# Nanobody design against a bacterial 4a-hydroxytetrahydrobiopterin dehydratase

The target is a bacterial 4a-hydroxytetrahydrobiopterin dehydratase, or possibly one domain of it. The site is a mostly helical surface with both nonpolar and polar side chains.

Target sequence: MLISPDEINKSLSNYGWKYNNNKITKSYSFNAYINGIDFVNRIAELAEKNNHHPDIYIGWCNVDISITSNDMGGVTTNCVNLGMGIDNIFEQIEQK

Starting nanobody (VHH): DVQLVESGGGLVQPGGSLRLSCAASGFSISRYIVGWFRQAPGKEREFIGAIMGALNILYYADSEQGRFTISRDNSKNTLYLQMNSLRPEDTAVYYCAKIFYFPEDGLGPEDIAYWGQGTLVTVSS

The predicted pose of the binder on its target:
Amino acid sequence: MLISPDEINKSLSNYGWKYNNNKITKSYSFNAYINGIDFVNRIAELAEKNNHHPDIYIGWCNVDISITSNDMGGVTTNCVNLGMGIDNIFEQIEQK
Amino acid sequence: DVQLVESGGGLVQPGGSLRLSCAASGFSISRYIVGWFRQAPGKEREFIGAIMGALNILYYADSEQGRFTISRDNSKNTLYLQMNSLRPEDTAVYYCAKIFYFPEDGLGPEDIAYWGQGTLVTVSS
């Protein structure tokens, strides 16, 4: 099911997810570069298992995530499902 | 710390109703996927249903027969399971769980972030 930009902004903006160019995006910050790499590796495992892959940009101690459904032509409920899984991974990353 | 504490279990007669509660702490149920499972004696844990809090989307197991209803109270950070028309076969320990991701092909153990301790429901005359 496609989700409108208005619904995305109302439901997800408080959780740091934004609608941009037919995608939802969120940025994550880390205390060490390697923590961001660990985060990305765990996201890759989730994405492969569920055959739904985000675009990932890795900066210095920062990771930007972008999710859409190319098959459906927009942001679907399954995109939000993946986003919540990524948020769960972030909460489990130990940072010092 | 994430905690999930189930309550409301007990002894109920066949045909009766029971409402289970799951008080969550350490995360907001208004955001994440939370759901109910049960484990009958000698059986594997069985998915009942879940809610994706952020979008208020309900998922029920394909085997669900419409007797159970999931709801929540975000102000109390509490998930509920209303069980009606109870049968002896519904006797089980009922668990709530924080779900990592809801896969299209069904939930496995690796999809669960945190489990509650469980509450026993016994359906017997």

All structures and effects on binding described here come from computational prediction, not from experiments. Numbering runs sequentially along each chain rather than following an antibody scheme, and every replacement is in the binder.

## L55H + K98R

What happens when L55H in CDR2 is paired with K98R in CDR3? Predicted affinity is far lower than for the starting design, which remains the running best. Binder Leu55 lies against target Ile3, Thr77 and Val80, while binder Lys98 hydrogen-bonds to target Asn88 and forms a salt bridge with Glu91. Histidine may be too polar for its patch, or arginine may fit poorly, but the variant has no reliable pose to check.

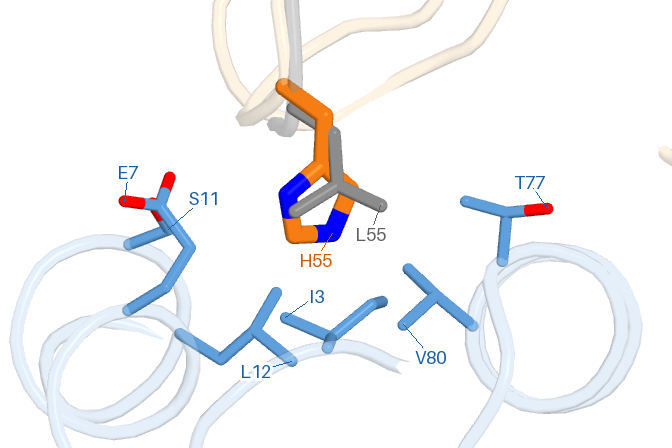
L55H laid onto the earlier pose, with the old side chain gray, the new one orange, and target residues including Ile3, Thr77 and Val80 blue. Here and below, any dashes link polar atoms that lie close in one sampled model; only those that persist from model to model count as bonds in the text.

## L55M + Y101H

How does L55M + Y101H fare? It is predicted to be strongly deleterious. Binder Tyr101 rests on target Leu46, Asn50, Asn81 and Leu82 and hydrogen-bonds to Asn78. A smaller, more polar histidine might cover those leucines poorly, though the variant cannot be placed with confidence and L55M may share the blame.

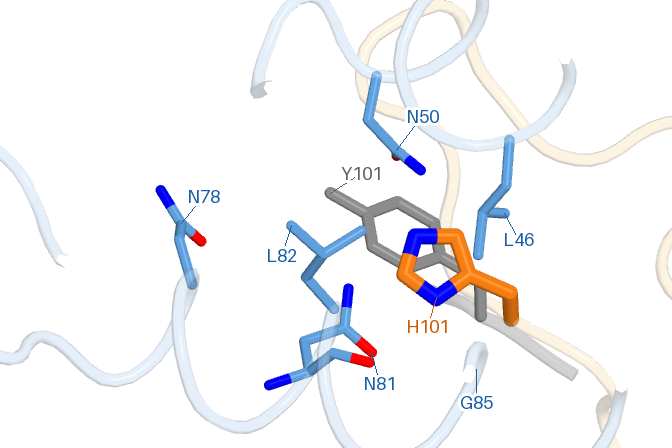
Y101H beside target Leu46, Asn50, Asn78, Asn81 and Leu82.

## A54V + F102Y

What does A54V + F102Y do? Predicted affinity is higher, and this variant becomes the running best. Binder Ala54 only grazes target Ser11, Leu12 and Tyr15, whereas valine packs against them and reaches Met84. Binder residue 102 keeps its backbone hydrogen bond to target Asn81. Better filling of a largely nonpolar patch by valine is a plausible reason, although neither replacement is tested alone.

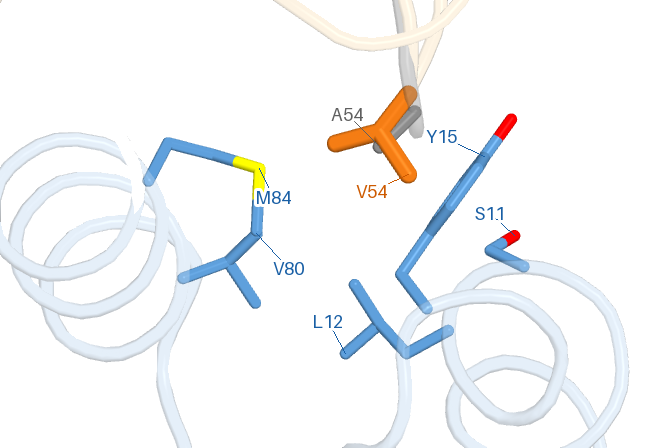
A54V with target Ser11, Leu12, Tyr15 and Met84.

## V54M + F100L + Y101M

Does V54M + F100L + Y101M help or hurt? The combination is predicted to be deleterious and is dropped. Binder Met54 trades target Ser11 for Val80. Binder Leu100 stays on target Asn88 but lacks phenylalanine's contacts with Gly85, Ile89 and Gln92. Binder Met101 preserves tyrosine's packing without its hydrogen bond to target Asn78. These losses may outweigh new packing on target Met84 by binder Ile33 and Met52.

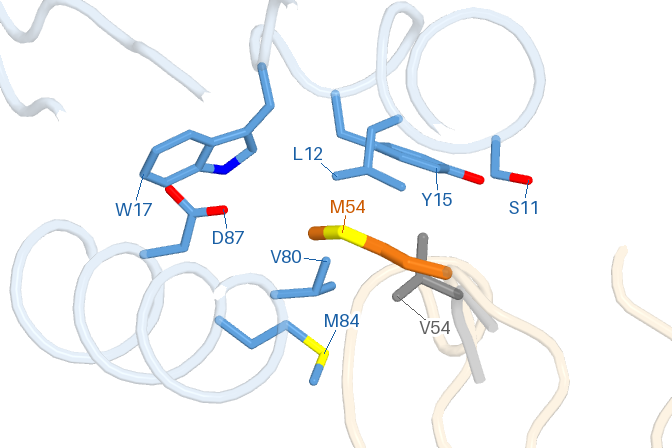
V54M among target Leu12, Tyr15, Val80 and Met84.

## L55Y + Y101L

What follows from L55Y + Y101L? Affinity is predicted to be much lower, so the running best stands. A bulky ring replaces the binder leucine beside target Ile3 and Val80, while the binder ring over target Leu46 and Leu82 disappears. Either could spoil the fit, and no dependable complex emerges to tell them apart.

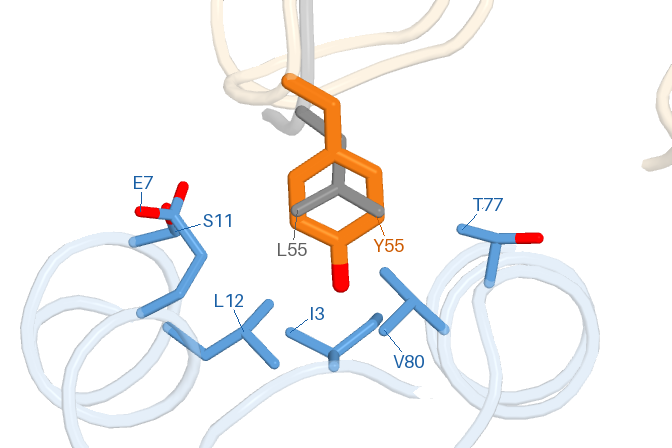
L55Y superimposed on the earlier pose, near target Ile3, Thr77 and Val80.

## P103N

How does CDR3 respond to P103N alone? The replacement is predicted to be beneficial and is carried forward. Binder Pro103 scarcely meets target Asn50, but asparagine hydrogen-bonds to it. An amide can both donate and accept hydrogen bonds, which probably suits this polar spot, and removing proline may also relax the loop. The gain comes even though binder Tyr101 loses its packing on target Leu46.

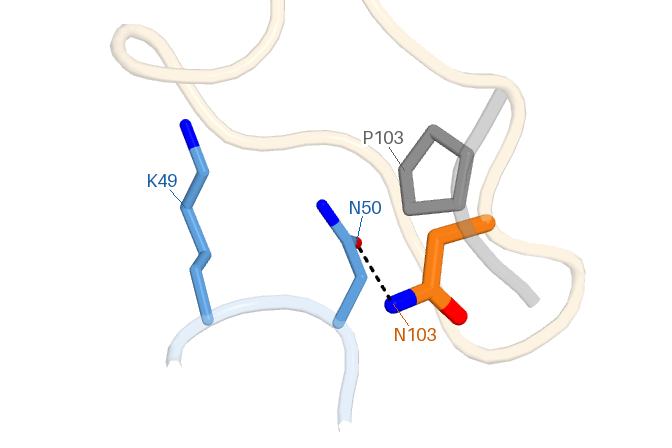
P103N next to target Lys49 and Asn50.

## Y101T + A113T

What is the effect of Y101T + A113T? Predicted affinity is far lower, and neither replacement is kept. Threonine is probably too short to span target Asn50, Asn81 and Leu82 as binder Tyr101 does. Binder Ala113 only brushes target Asn88 and Gln92, but without a trustworthy pose its replacement cannot be ruled out as a cause.

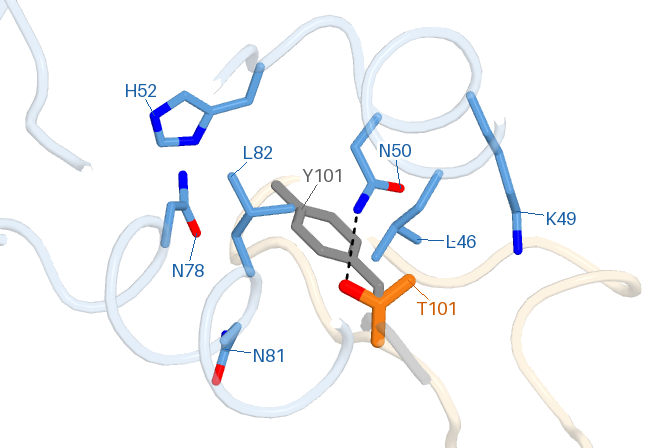
Y101T facing target Leu46, Asn50, Asn81 and Leu82.

## I33V + F100L + L107N

Where does I33V + F100L + L107N lead? It gives higher predicted affinity and a new running best. Binder Leu100 keeps phenylalanine's backbone bond to target Gly85 and its packing on Asn88 and Ile89. It gives up target Gln92 but adds packing on Leu46 and Gly85 and a backbone bond to Asn88. Binder residue 33 still only skims target Asn81, and binder residue 107 has no lasting contact before or after.

Elsewhere, binder Tyr59 and Asn103 gain hydrogen bonds to target Asn81 and Asn78, respectively, and binder Tyr101 regains target Leu46, while some other packing is lost. Leucine may seat the loop better, but F100L also appeared in a rejected variant, so any benefit may depend on its companions.

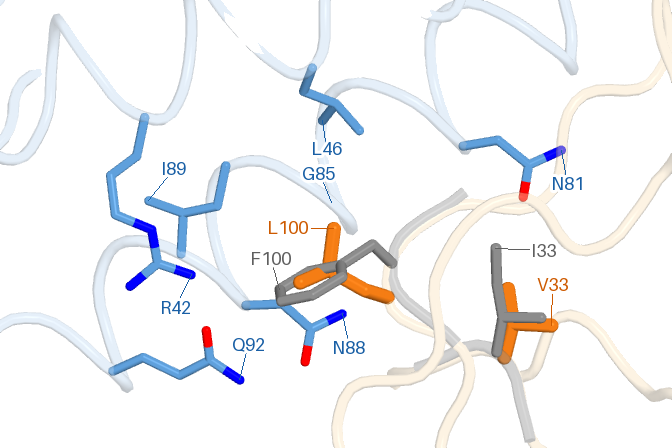
F100L and I33V with target Leu46, Asn81, Gly85, Asn88 and Ile89.

## L100Q

What does L100Q change? By itself, it is predicted to be strongly deleterious. Binder Gln100 hydrogen-bonds to target Gln92 and the Gly85 backbone, but loses leucine's packing on Leu46, Gly85 and Ile89. The new polar bonds apparently cannot make up for that nonpolar contact.

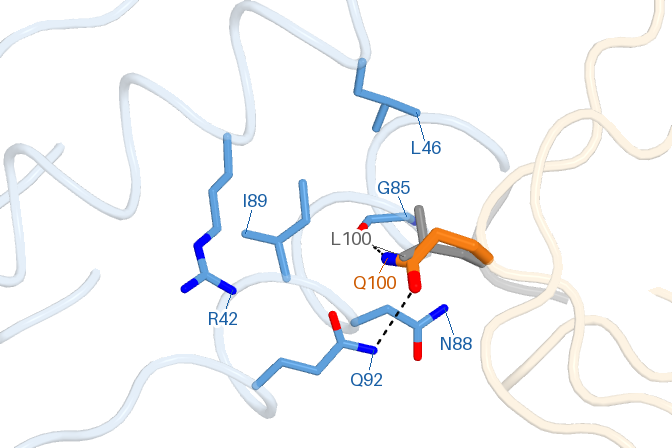
L100Q amid target Leu46, Gly85, Asn88, Ile89 and Gln92.

## Y32N + V33S + E110Y

How does Y32N + V33S + E110Y compare with the running best? Its predicted affinity is much lower, and it is discarded. Binder Tyr32 covers target Met84, Asp87, Asn88 and Glu91 and hydrogen-bonds to the last, a reach that asparagine is unlikely to match. Binder Glu110 contacts target Lys49 and Asn50, while binder Val33 is marginal. The variant's placement is too uncertain to single out a cause.

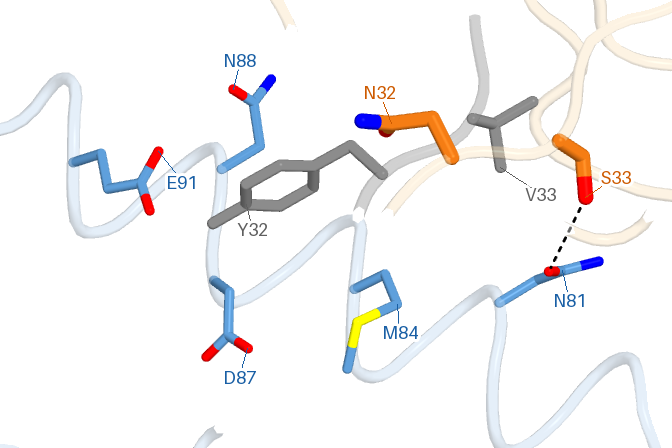
Y32N and V33S near target Asn81, Met84, Asp87, Asn88 and Glu91.

## I57L + N103T

What comes of I57L + N103T? The pair is predicted to be strongly deleterious and is not retained. Binder residue 57 meets target Thr77 either way, but binder Thr103 loses asparagine's hydrogen bonds to target Asn50 and Asn78. Binder Leu100 and Glu104 also shed contacts. Threonine may be too short to bridge the target's amides.

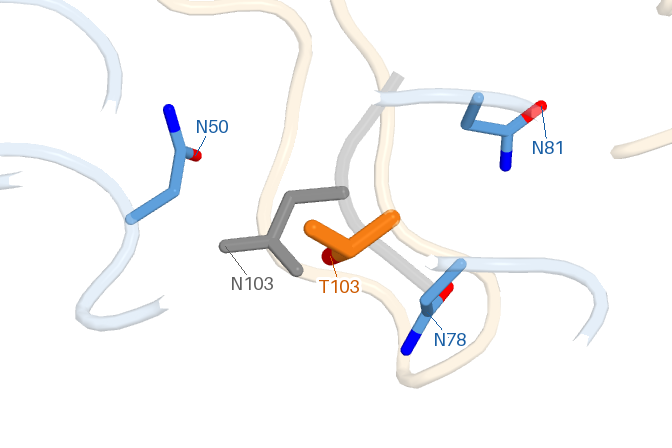
N103T with target Asn50, Asn78 and Asn81.

## Y101M + Y102T + Y114L

What if tyrosines give way in Y101M + Y102T + Y114L? Predicted affinity is lower, leaving the running best in place. Binder Met101 keeps the same packing partners, binder Thr102 adds a hydrogen bond to target Asn81, and binder residue 114 makes no stable contact either way. The cost may be indirect, since binder Tyr59 loses its bond to target Asn81, and binder Leu100 loses packing on target Gly85 and its bond to Asn88.

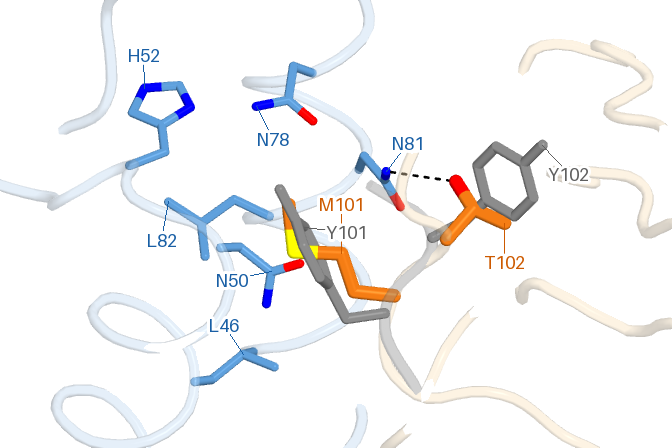
Y101M and Y102T beside target Leu46, Asn50, Asn81 and Leu82.

## V33T + N103P

How does V33T + N103P turn out? It is predicted to be deleterious and is set aside. Binder Thr33, like valine, hardly reaches target Asn81. Restoring binder Pro103 removes the hydrogen bonds to target Asn50 and Asn78, and binder Glu104 and Asp105 also lose bonds to target Asn78. This agrees with the P103N result, although V33T may contribute.

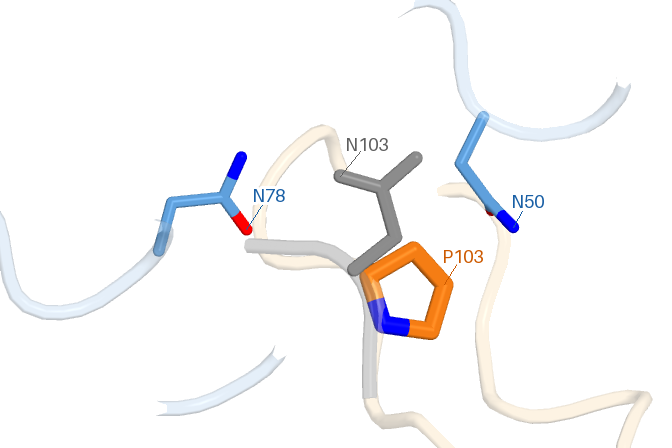
N103P near target Asn50 and Asn78.

## Y59R + L100Y + E104D

What does Y59R + L100Y + E104D bring? Predicted affinity is far lower, so the running best holds. Binder Arg59 loses tyrosine's bond to target Asn81. Binder Tyr100 reaches target Gln92 but leaves Leu46 and Gly85. Binder Asp104, shorter than glutamate, keeps target Thr77 but loses Asn81 and part of its contact with Asn78. Any of these losses could matter.

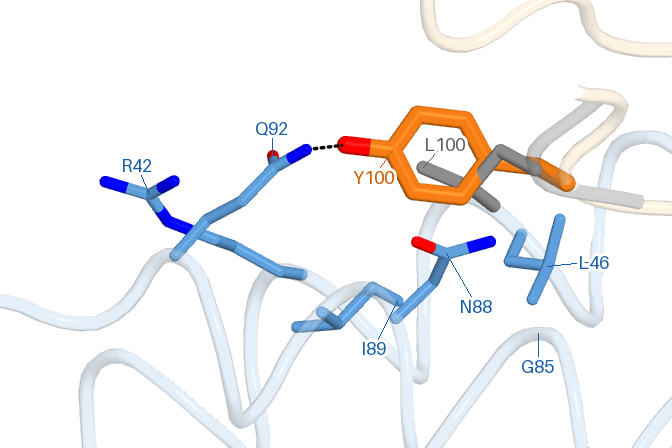
L100Y among target Leu46, Gly85, Asn88, Ile89 and Gln92.

## M52L

Which way does M52L move the prediction? It is predicted to be roughly neutral, and methionine stays. Binder Met52 packs against target Thr77 and Val80, which leucine touches only lightly, and binder Tyr102 loses its backbone bond to target Asn81. The contacts do not explain why these losses leave the outcome about the same.

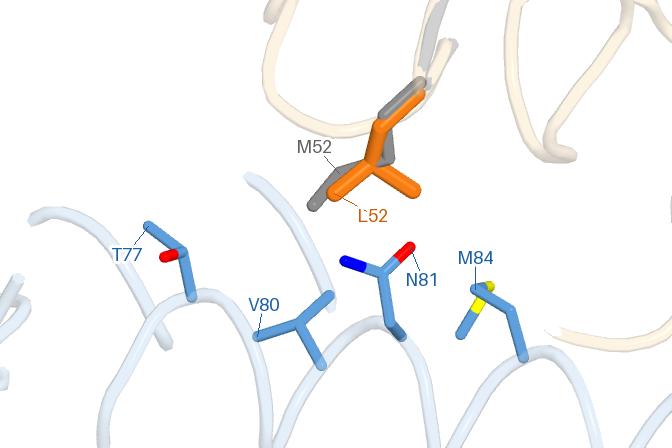
M52L with target Thr77, Val80, Asn81 and Met84.

## Y59N

What happens with Y59N? Predicted affinity is much lower, and tyrosine is retained. Binder Tyr59 hydrogen-bonds to target Asn81, whereas asparagine finds no steady partner. Binder Met52 and Ile57 also lose target Val80 and Thr77, respectively. Arginine failed to keep the bond too, suggesting that the ring's shape and placement of the hydroxyl matter more than polarity or length alone.

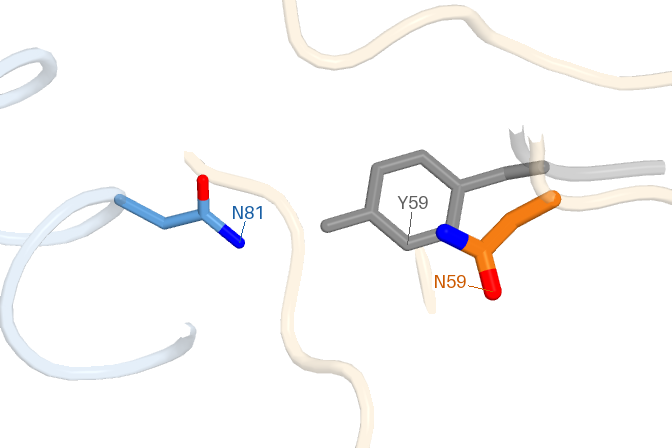
Y59N opposite target Asn81.

## V33Y

How does CDR1 take V33Y? The replacement is predicted to be strongly deleterious and is rejected. Binder Val33 makes only glancing contact with target Asn81, yet tyrosine here leaves no credible pose. Since isoleucine and threonine both allow a modelled complex, the large ring may crowd neighboring loops.

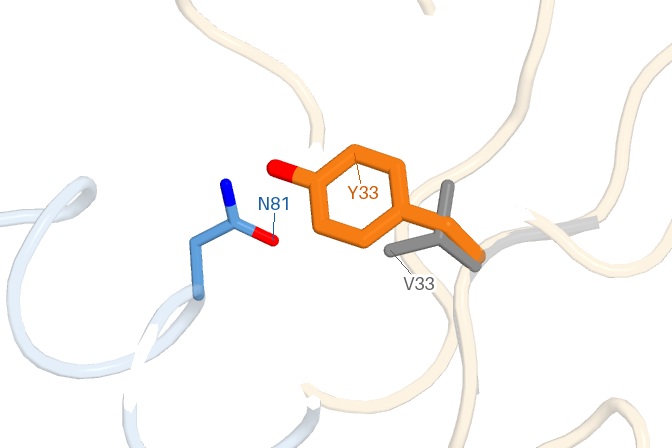
V33Y near target Asn81.

## The overall best design

The best design carries I33V + A54V + F100L + F102Y + P103N + L107N. Its predicted affinity is far higher than that of the starting nanobody, and its interface is modelled with confidence.

Final sequence: DVQLVESGGGLVQPGGSLRLSCAASGFSISRYVVGWFRQAPGKEREFIGAIMGVLNILYYADSEQGRFTISRDNSKNTLYLQMNSLRPEDTAVYYCAKILYYNEDGNGPEDIAYWGQGTLVTVSS

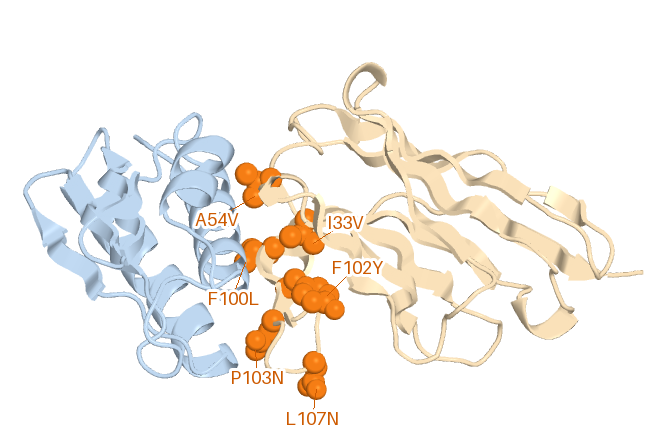
The final complex, with the target pale blue, the binder pale orange, and side chains that differ from the start as orange spheres.

## What this target wants from a binder

The predictions favor a CDR3 that combines close nonpolar packing with well-placed hydrogen bonds. Binder Leu100 fits against target Leu46, Gly85 and Ile89, and binder Tyr101 spreads over target Leu46 and Leu82. Beside them, an asparagine at binder position 103 bridges target Asn50 and Asn78, and a glutamate at binder position 104 reaches target Thr77, Asn78 and Asn81. Binder Lys98 and Asp111 supply complementary charges for target Glu91 and Lys49, respectively.

In CDR2, the favored design has a compact valine at 54 against target Leu12, Tyr15 and Met84, nonpolar binder residues at 52, 55 and 57, and a tyrosine at 59 bonding to target Asn81. In CDR1, binder Tyr32 provides broad aromatic contact, and binder Arg31 pairs with target Asp87.

The clearest choices to avoid in the binder, each predicted to be strongly deleterious alone, are a polar glutamine at 100, a short asparagine at 59 and a bulky tyrosine at 33. The predictions also prefer asparagine to proline at 103. Every variant replacing binder Leu55 or Tyr101 has lower predicted affinity, but each includes other replacements, so that warning is less certain.